Scientist: How does a small protein grip a surface that combines acidic loops, a strand and greasy side chains? That is the problem posed by this site on a bacterial polymerase nucleotidyl transferase domain-containing protein.

The target sequence is: MNRNNFLTENEKMVVEKFTSRLKSVLGKDLILVKLIGSKARGDFGNESDIDILIIVKDYLSDKEKVIDILYAIDPYFEVMISPVIYSEFEYNKNKELESPFIIKADKDGINL

The starting minibinder is: MEELERARRDLEATLRRLLPKVSGDTYSMPGLTVESDPDIPGLVFRFAPPPDLSPEEQEEADEARRQLQAANRRFRRALRKVLRAQ

Predicted structure:
């Protein structure tokens, strides 16, 4: 849990379960997981999503695992996690081309 | 149950209105790709714009993302109510 995030205690607990399970199931295929967006910056309004950037080695095979984990951890949608999933290749390409979204995510994001 | 069905229809209508390019379960516009899963309720979002979007294109994608996230939240809240009542 990062000391500078703006998550409630319930949100923190669910996010921690999610990220722990991502690490366990994906192992080396999980390159990076960060809290991004308004919950990382503190400029959120009421009812904002929890945007989580997830970089995986192979998008096609790994995205289904990410989605399955999310629904297994929070089957009743107690929190509003919005996964943002990139392959390592896409992430690196976006960084090389200075994508504003990725630059902002790297700058403001909080490692989970 | 009527609230859930309305929210589902609203989400689907919003998705089709904002993201007109469709390939299978994937809906897209410049800068935003969304995947639906017929067996898992709700939407999986891939919000990152591709490189080389103009500022106007990025704002269009950001606005579409915000509207879809809002519709998806309404759908998930309605679903949660049904699940808790059962």
């Amino acid at each position: 849990m990062n000391r500078n995030n703006f998550l409630t205690e319930n949100e923190k607990m669910v996010v921690e379960k999610f990220t722990s399970r991502l690490k366990s199931v994906l192992g080396k295929d999980l390159i990076l997981v960060k809290l991004i967006g308004s919950k990382a910056r503190g400029d959120f309004g009421n009812e904002s999503d929890i945007d989580i950037l997830i970089i995986v080695k192979d998008y096609l095979s790994d995205k289904e695992k990410v989605i399955d984990i999310l629904y297994a951890i929070d089957p009743y949608f107690e929190v509003m996690i919005s996964p943002v999933i990139y392959s390592e290749f896409e992430y690196n390409k976006n960084k090389e081309l200075e994508s504003p979204f990725i630059i902002k995510a790297d700058k403001d994001g909080i490692n989970l | 149950m009527e609230e859930l069905e309305r929210a589902r229809r609203d989400l689907e209508a919003t998705l089709r209105r904002l993201l007109p390019k469709v390939s299978g379960d994937t809906y897209s516009m410049p800068g935003l790709t969304v995947e639906s899963d017929p067996d898992i309720p709700g939407l999986v979002f891939r919000f990152a714009p591709p490189p080389d979007l103009s500022p106007e294109e990025q704002e269009e994608a950001d606005e579409a993302r915000r509207q879809l996230q809002a519709a998806n939240r309404r759908f998930r809240r309605a679903l949660r109510k049904v699940l808790r009542a059962q």

Colleague: Every structure and binding change we discuss is a computed prediction, not a laboratory measurement. In the starting model, the binder meets the target with its second helix, two strands and nearby loops. Swaps are always in the binder, and each variant is compared with the working design, meaning the best so far.

Scientist: Do Val44→Thr and Gln69→Met disrupt association with the target?

Colleague: Yes, the modelled association is disrupted. Val44, on a binder strand, rests against target Ile67, while Gln69, on the binder's helix, hydrogen-bonds to target Asp51 and Ser82. The swaps add polarity at a greasy contact and remove it at a polar one. Either could hurt, but the variant has no reliable pose to inspect.

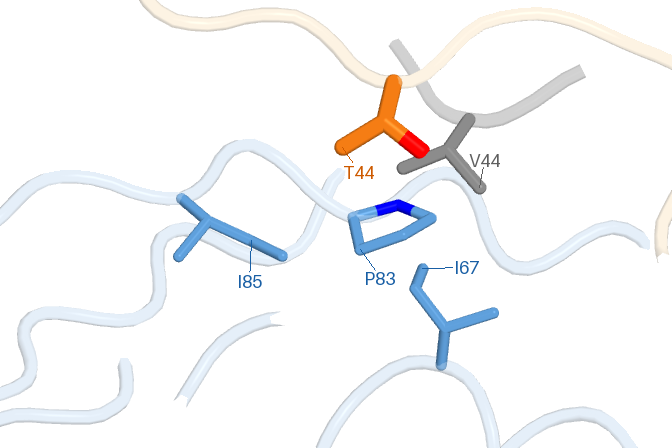
Binder Val44→Thr, with the old side chain gray, the new one orange, and target Ile67, Pro83 and Ile85 blue. Only one of the repeated predictions is pictured each time, with dashes for its possible hydrogen bonds; only those that persist from model to model count as bonds in the text.

Scientist: Would the binder bind better or worse after Ala48→Gly?

Colleague: Neither, it's expected to be similar. The loop alanine touches target Tyr86, whereas glycine finds no lasting partner. Binder Glu35 also loses its hydrogen bond to target Tyr59. Neither contact seems essential, but the working design stays.

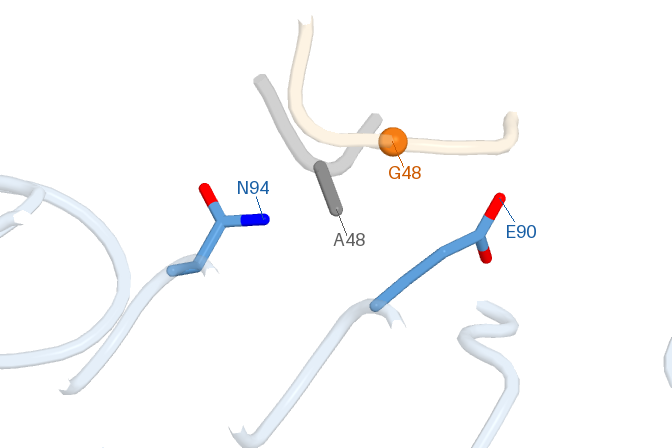
Ala48→Gly near target Glu90 and Asn94, with the old binder laid onto the new pose.

Scientist: Assume Arg80→Lys is introduced. Is binding predicted to drop?

Colleague: No, it's predicted to stay level. This helix arginine hydrogen-bonds to the backbone of target Phe77, and lysine instead forms a salt bridge with target Glu78, plausibly an even trade. Arginine remains.

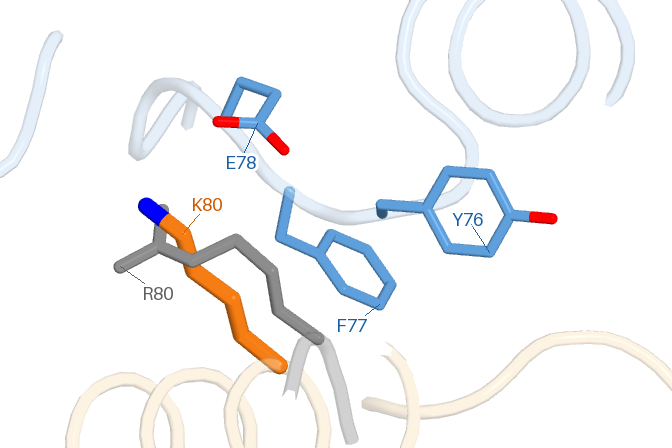
Arg80→Lys beside target Tyr76, Phe77 and Glu78.

Scientist: Do Phe45→Asn and Arg46→Lys impair binding?

Colleague: No; predicted binding is left intact. At strand position 45, either residue only grazes target Pro83, Val84 and Ile85. Lysine gives up arginine's packing against target Tyr59 but keeps the salt bridge to target Glu90, which may explain the tolerance. Neither swap is kept.

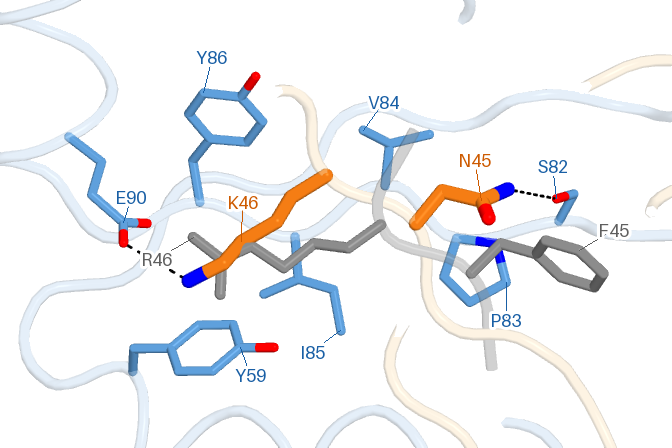
Arg46→Lys and Phe45→Asn with target Tyr59, Ser82 through Tyr86, and Glu90.

Scientist: Would the variant with Arg73→Asn and Arg76→Ser bind less well than the working design?

Colleague: Yes, less well, by prediction. Binder Arg73, on the helix, pairs with target Asp49 and hydrogen-bonds to the backbone of target Glu47. Binder Arg76 lies against target Phe77 and Met80 and bonds to the backbone of target Ile81. Short, neutral replacements probably lack the reach and charge, though their placement is uncertain.

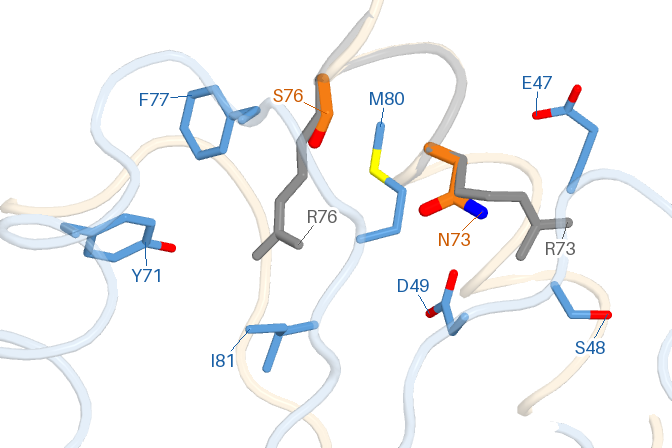
Arg73→Asn and Arg76→Ser laid onto the earlier pose, near target Glu47, Asp49, Phe77, Met80 and Ile81.

Scientist: Could Arg77→Glu weaken the interaction?

Colleague: Unlikely; it's expected to stay similar. The helix loses a salt bridge to target Glu47, and the new glutamate merely brushes target Met80. Since even charge reversal is tolerated, that bridge seems dispensable. The working design is unchanged.

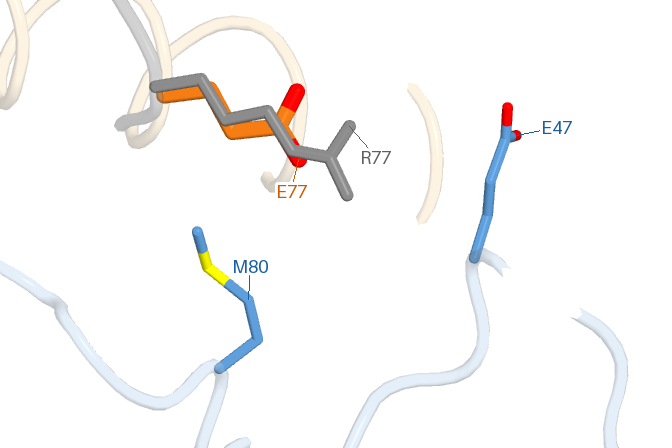
Arg77→Glu beside target Glu47 and Met80.

Scientist: Do Arg73→Ile and Leu83→Ser disrupt association?

Colleague: Yes, predicted association is disrupted, with no dependable arrangement. Isoleucine cannot reproduce arginine's polar bonds to target Glu47 and Asp49. Near the helix end, serine offers less surface than leucine for covering target Tyr76. Either loss could be responsible.

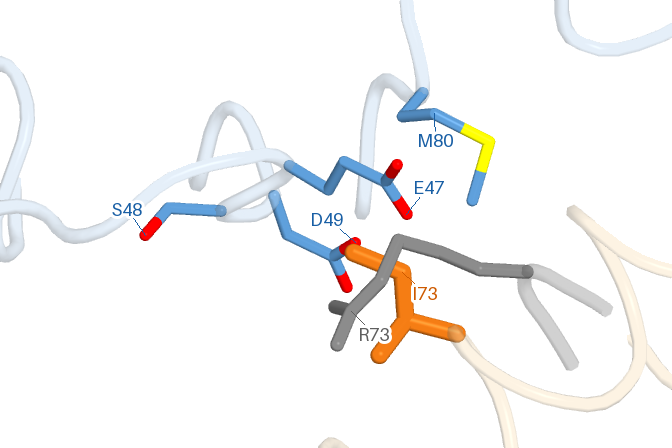
Arg73→Ile with target Glu47, Ser48, Asp49 and Met80.

Scientist: Would binding be better or worse after Pro50→Arg, Arg76→Glu and Arg77→Trp?

Colleague: Worse, according to the model, which cannot place the binder reliably. The loop proline only skims target Asn94, and binder position 77 can spare its bridge to target Glu47. That casts suspicion on the new glutamate, whose side chain cannot donate arginine's hydrogen bond to target Ile81, though the bulkier newcomers may also contribute.

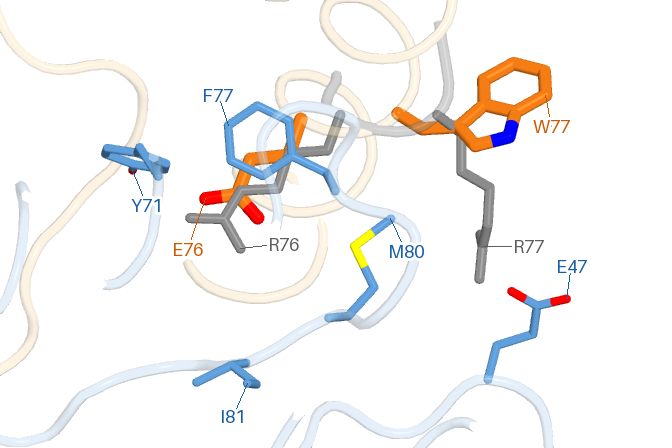
Arg77→Trp and Arg76→Glu with target Glu47, Tyr71, Phe77, Met80 and Ile81.

Scientist: Assume Asp37→Glu, Phe47→Gln and Pro51→Ala are introduced. Is binding predicted to drop?

Colleague: No, it's predicted to rise, and all three loop swaps enter the working design. The aspartate sits near the like charge of target Glu64, whereas the longer glutamate bridges to target Lys63. Phenylalanine touches target Val84, while glutamine lies against target Phe101 and has a backbone hydrogen bond to target Tyr86. Alanine largely gives up proline's contact with target Leu97. The new polar bonds may help, but no swap can take the credit alone.

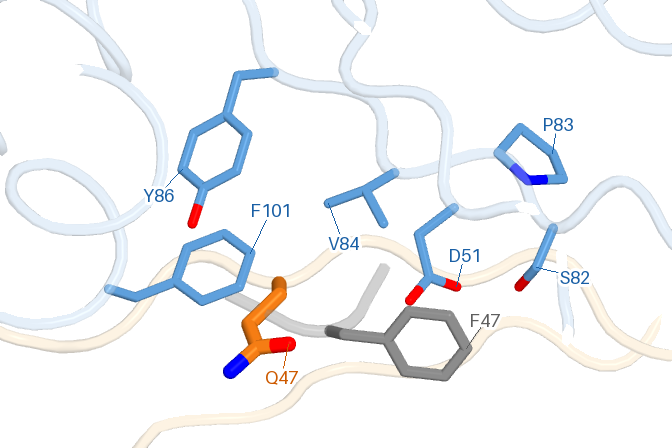
Phe47→Gln near target Val84, Tyr86 and Phe101.

Scientist: Do Arg73→Met, Arg76→Asn and Arg77→Thr impair binding?

Colleague: Yes, predicted binding is severely impaired. These helix arginines engage target Glu47, Asp49, Phe77, Met80 and Ile81. No trustworthy pose emerges, but stripping so much positive charge from beside an acidic loop is a likely cause.

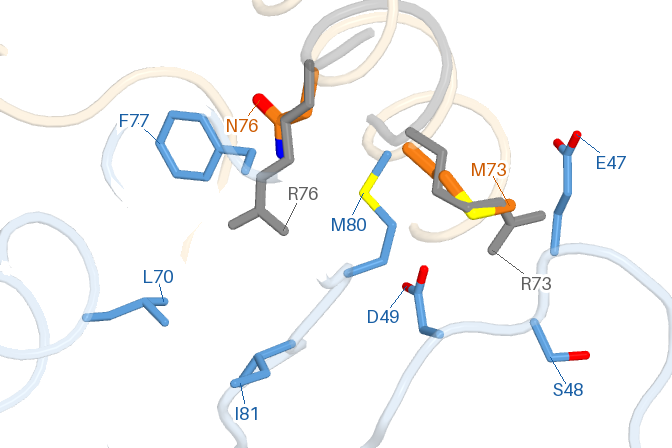
Arg73→Met and Arg76→Asn with target Glu47, Asp49, Phe77, Met80 and Ile81.

Scientist: Would the Gly42→Phe variant bind less well than the working design?

Colleague: No, it's predicted to bind better, and the swap is kept. The loop glycine has no consistent partner, while phenylalanine nestles among target Ile67, Leu70, Tyr71 and Phe77. Binder Val44 and Arg46 also gain packing against target Lys63 and Ile85, respectively. Burying that greasy patch probably drives the gain.

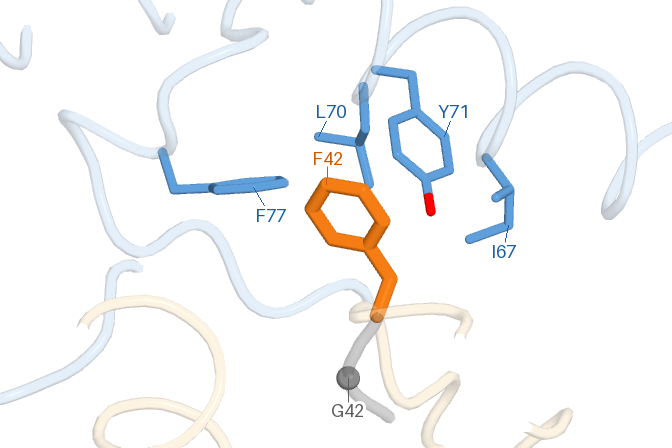
Gly42→Phe with target Ile67, Leu70, Tyr71 and Phe77.

Scientist: Could Ile40→Val and Gln69→Arg weaken the interaction?

Colleague: Yes, they are predicted to weaken it greatly. Loop position 40 shifts from target Tyr71 to Ile67. Arginine replaces glutamine's hydrogen bonds to target Asp51 and Ser82 with salt bridges to target Asp49 and Asp51. That sounds attractive, yet binder Phe42, Val44 and Arg46 all lose some packing. Either swap may disturb the wider fit.

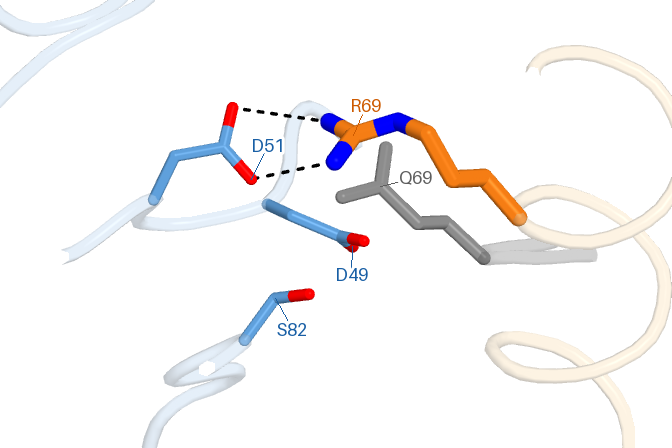
Gln69→Arg with target Asp49, Asp51 and Ser82.

Scientist: Does Gln58→Leu disrupt association?

Colleague: Yes, badly, in the prediction. Both side chains reach from the helix to target Pro100, so the local contact doesn't explain it. Elsewhere, binder Phe45 loses a backbone hydrogen bond to target Pro83, binder Arg46 leaves target Ile85, and binder Arg65 loses its salt bridge to target Asp51. The binder may sit differently.

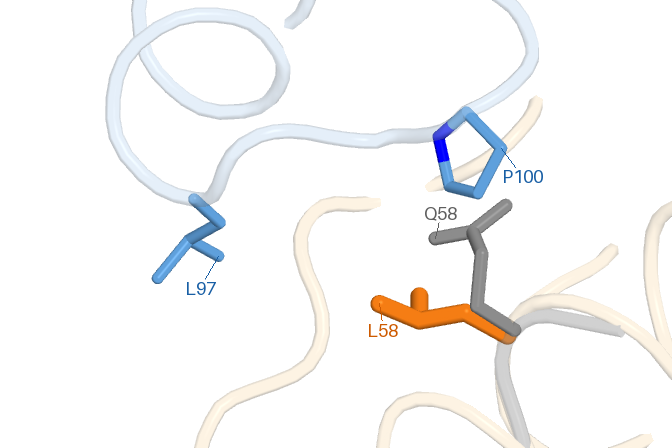
Gln58→Leu near target Leu97 and Pro100, with the old binder laid onto the new pose.

Scientist: Would binding be better or worse after Arg73→His?

Colleague: Far worse, by prediction. Histidine still touches target Glu47 and Met80 and hydrogen-bonds to target Asp49, but the salt bridges and backbone bond vanish. Binder Phe42 and Val44 also lose some packing. This isolated swap suggests that arginine's length and charge matter here.

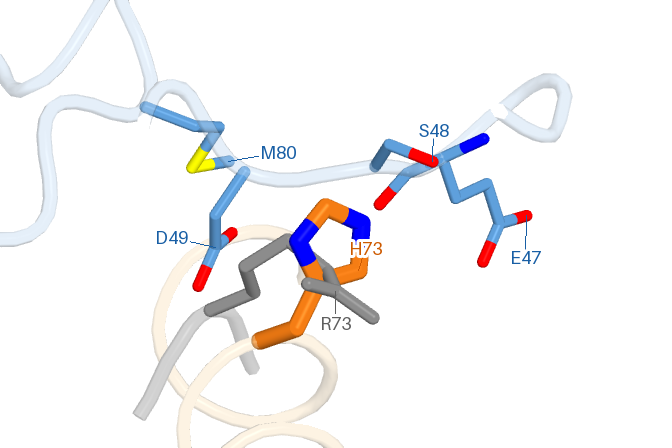
Arg73→His with target Glu47, Ser48, Asp49 and Met80.

Scientist: Assume Pro41→Ala and Pro50→Glu are introduced. Is binding predicted to drop?

Colleague: No, it's predicted to rise, so both loop swaps are kept. Alanine preserves packing against target Tyr71 and Phe77 and restores a backbone hydrogen bond to that tyrosine, also seen in the starting design. Binder Glu37 no longer sits near target Glu64. Position 50 makes no lasting contact either way. Removing these prolines may improve the fit, but the effects aren't separable.

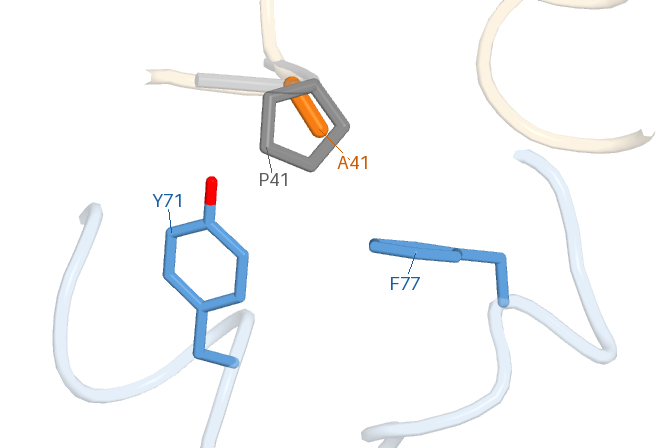
Pro41→Ala with target Tyr71 and Phe77.

Scientist: Do Phe42→Arg, Val44→Ser and Leu83→Arg impair binding?

Colleague: Yes, predicted binding is heavily impaired. Binder Arg42 brings charge into the greasy patch and loses target Ile67. Serine only grazes target Lys63 and Ile85, where valine packs. Binder Ala41 and Arg46 also lose their hydrogen bonds to target Tyr71 and Tyr59, respectively. Binder Arg83 keeps target Tyr76 and bonds to the backbone of target Pro75, apparently too little to compensate.

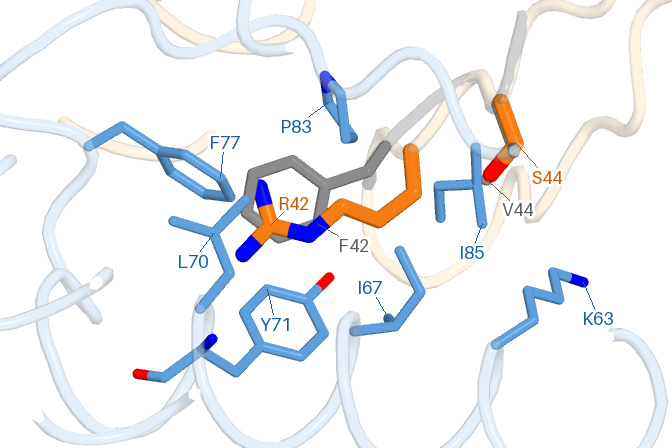
Phe42→Arg and Val44→Ser with target Lys63, Ile67, Leu70, Tyr71, Phe77 and Ile85.

Scientist: Which design comes out best overall?

Colleague: The one carrying Asp37→Glu, Pro41→Ala, Gly42→Phe, Phe47→Gln, Pro50→Glu and Pro51→Ala. It is predicted to bind far better than the start, with a confidently modelled interface.

Its sequence is: MEELERARRDLEATLRRLLPKVSGDTYSMPGLTVESEPDIAFLVFRQAPEADLSPEEQEEADEARRQLQAANRRFRRALRKVLRAQ

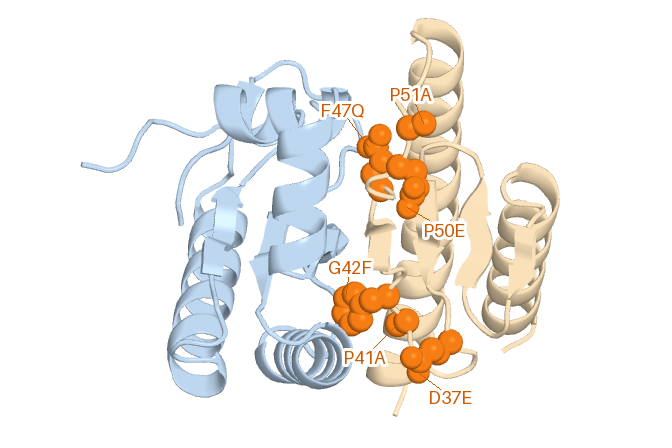
The final complex, with the target pale blue, the binder pale orange and side chains that differ from the start as orange spheres.

Scientist: So what does this target want from a binder?

Colleague: The predictions favor a hydrophobic ring at binder position 42, against target Ile67, Leu70, Tyr71 and Phe77, and arginine at binder position 73, facing target Glu47 and Asp49. They also favor glutamine over leucine at binder position 58. Combined swaps lend less direct support to binder Val44, Gln69 and Arg76, and to Glu37, Ala41 and Gln47 in its loops. Binder positions 45, 46, 48, 77 and 80 tolerate some change. The predictions argue against stripping the helix of its arginines, putting polar groups against the greasy patch, or trading overall fit for extra salt bridges.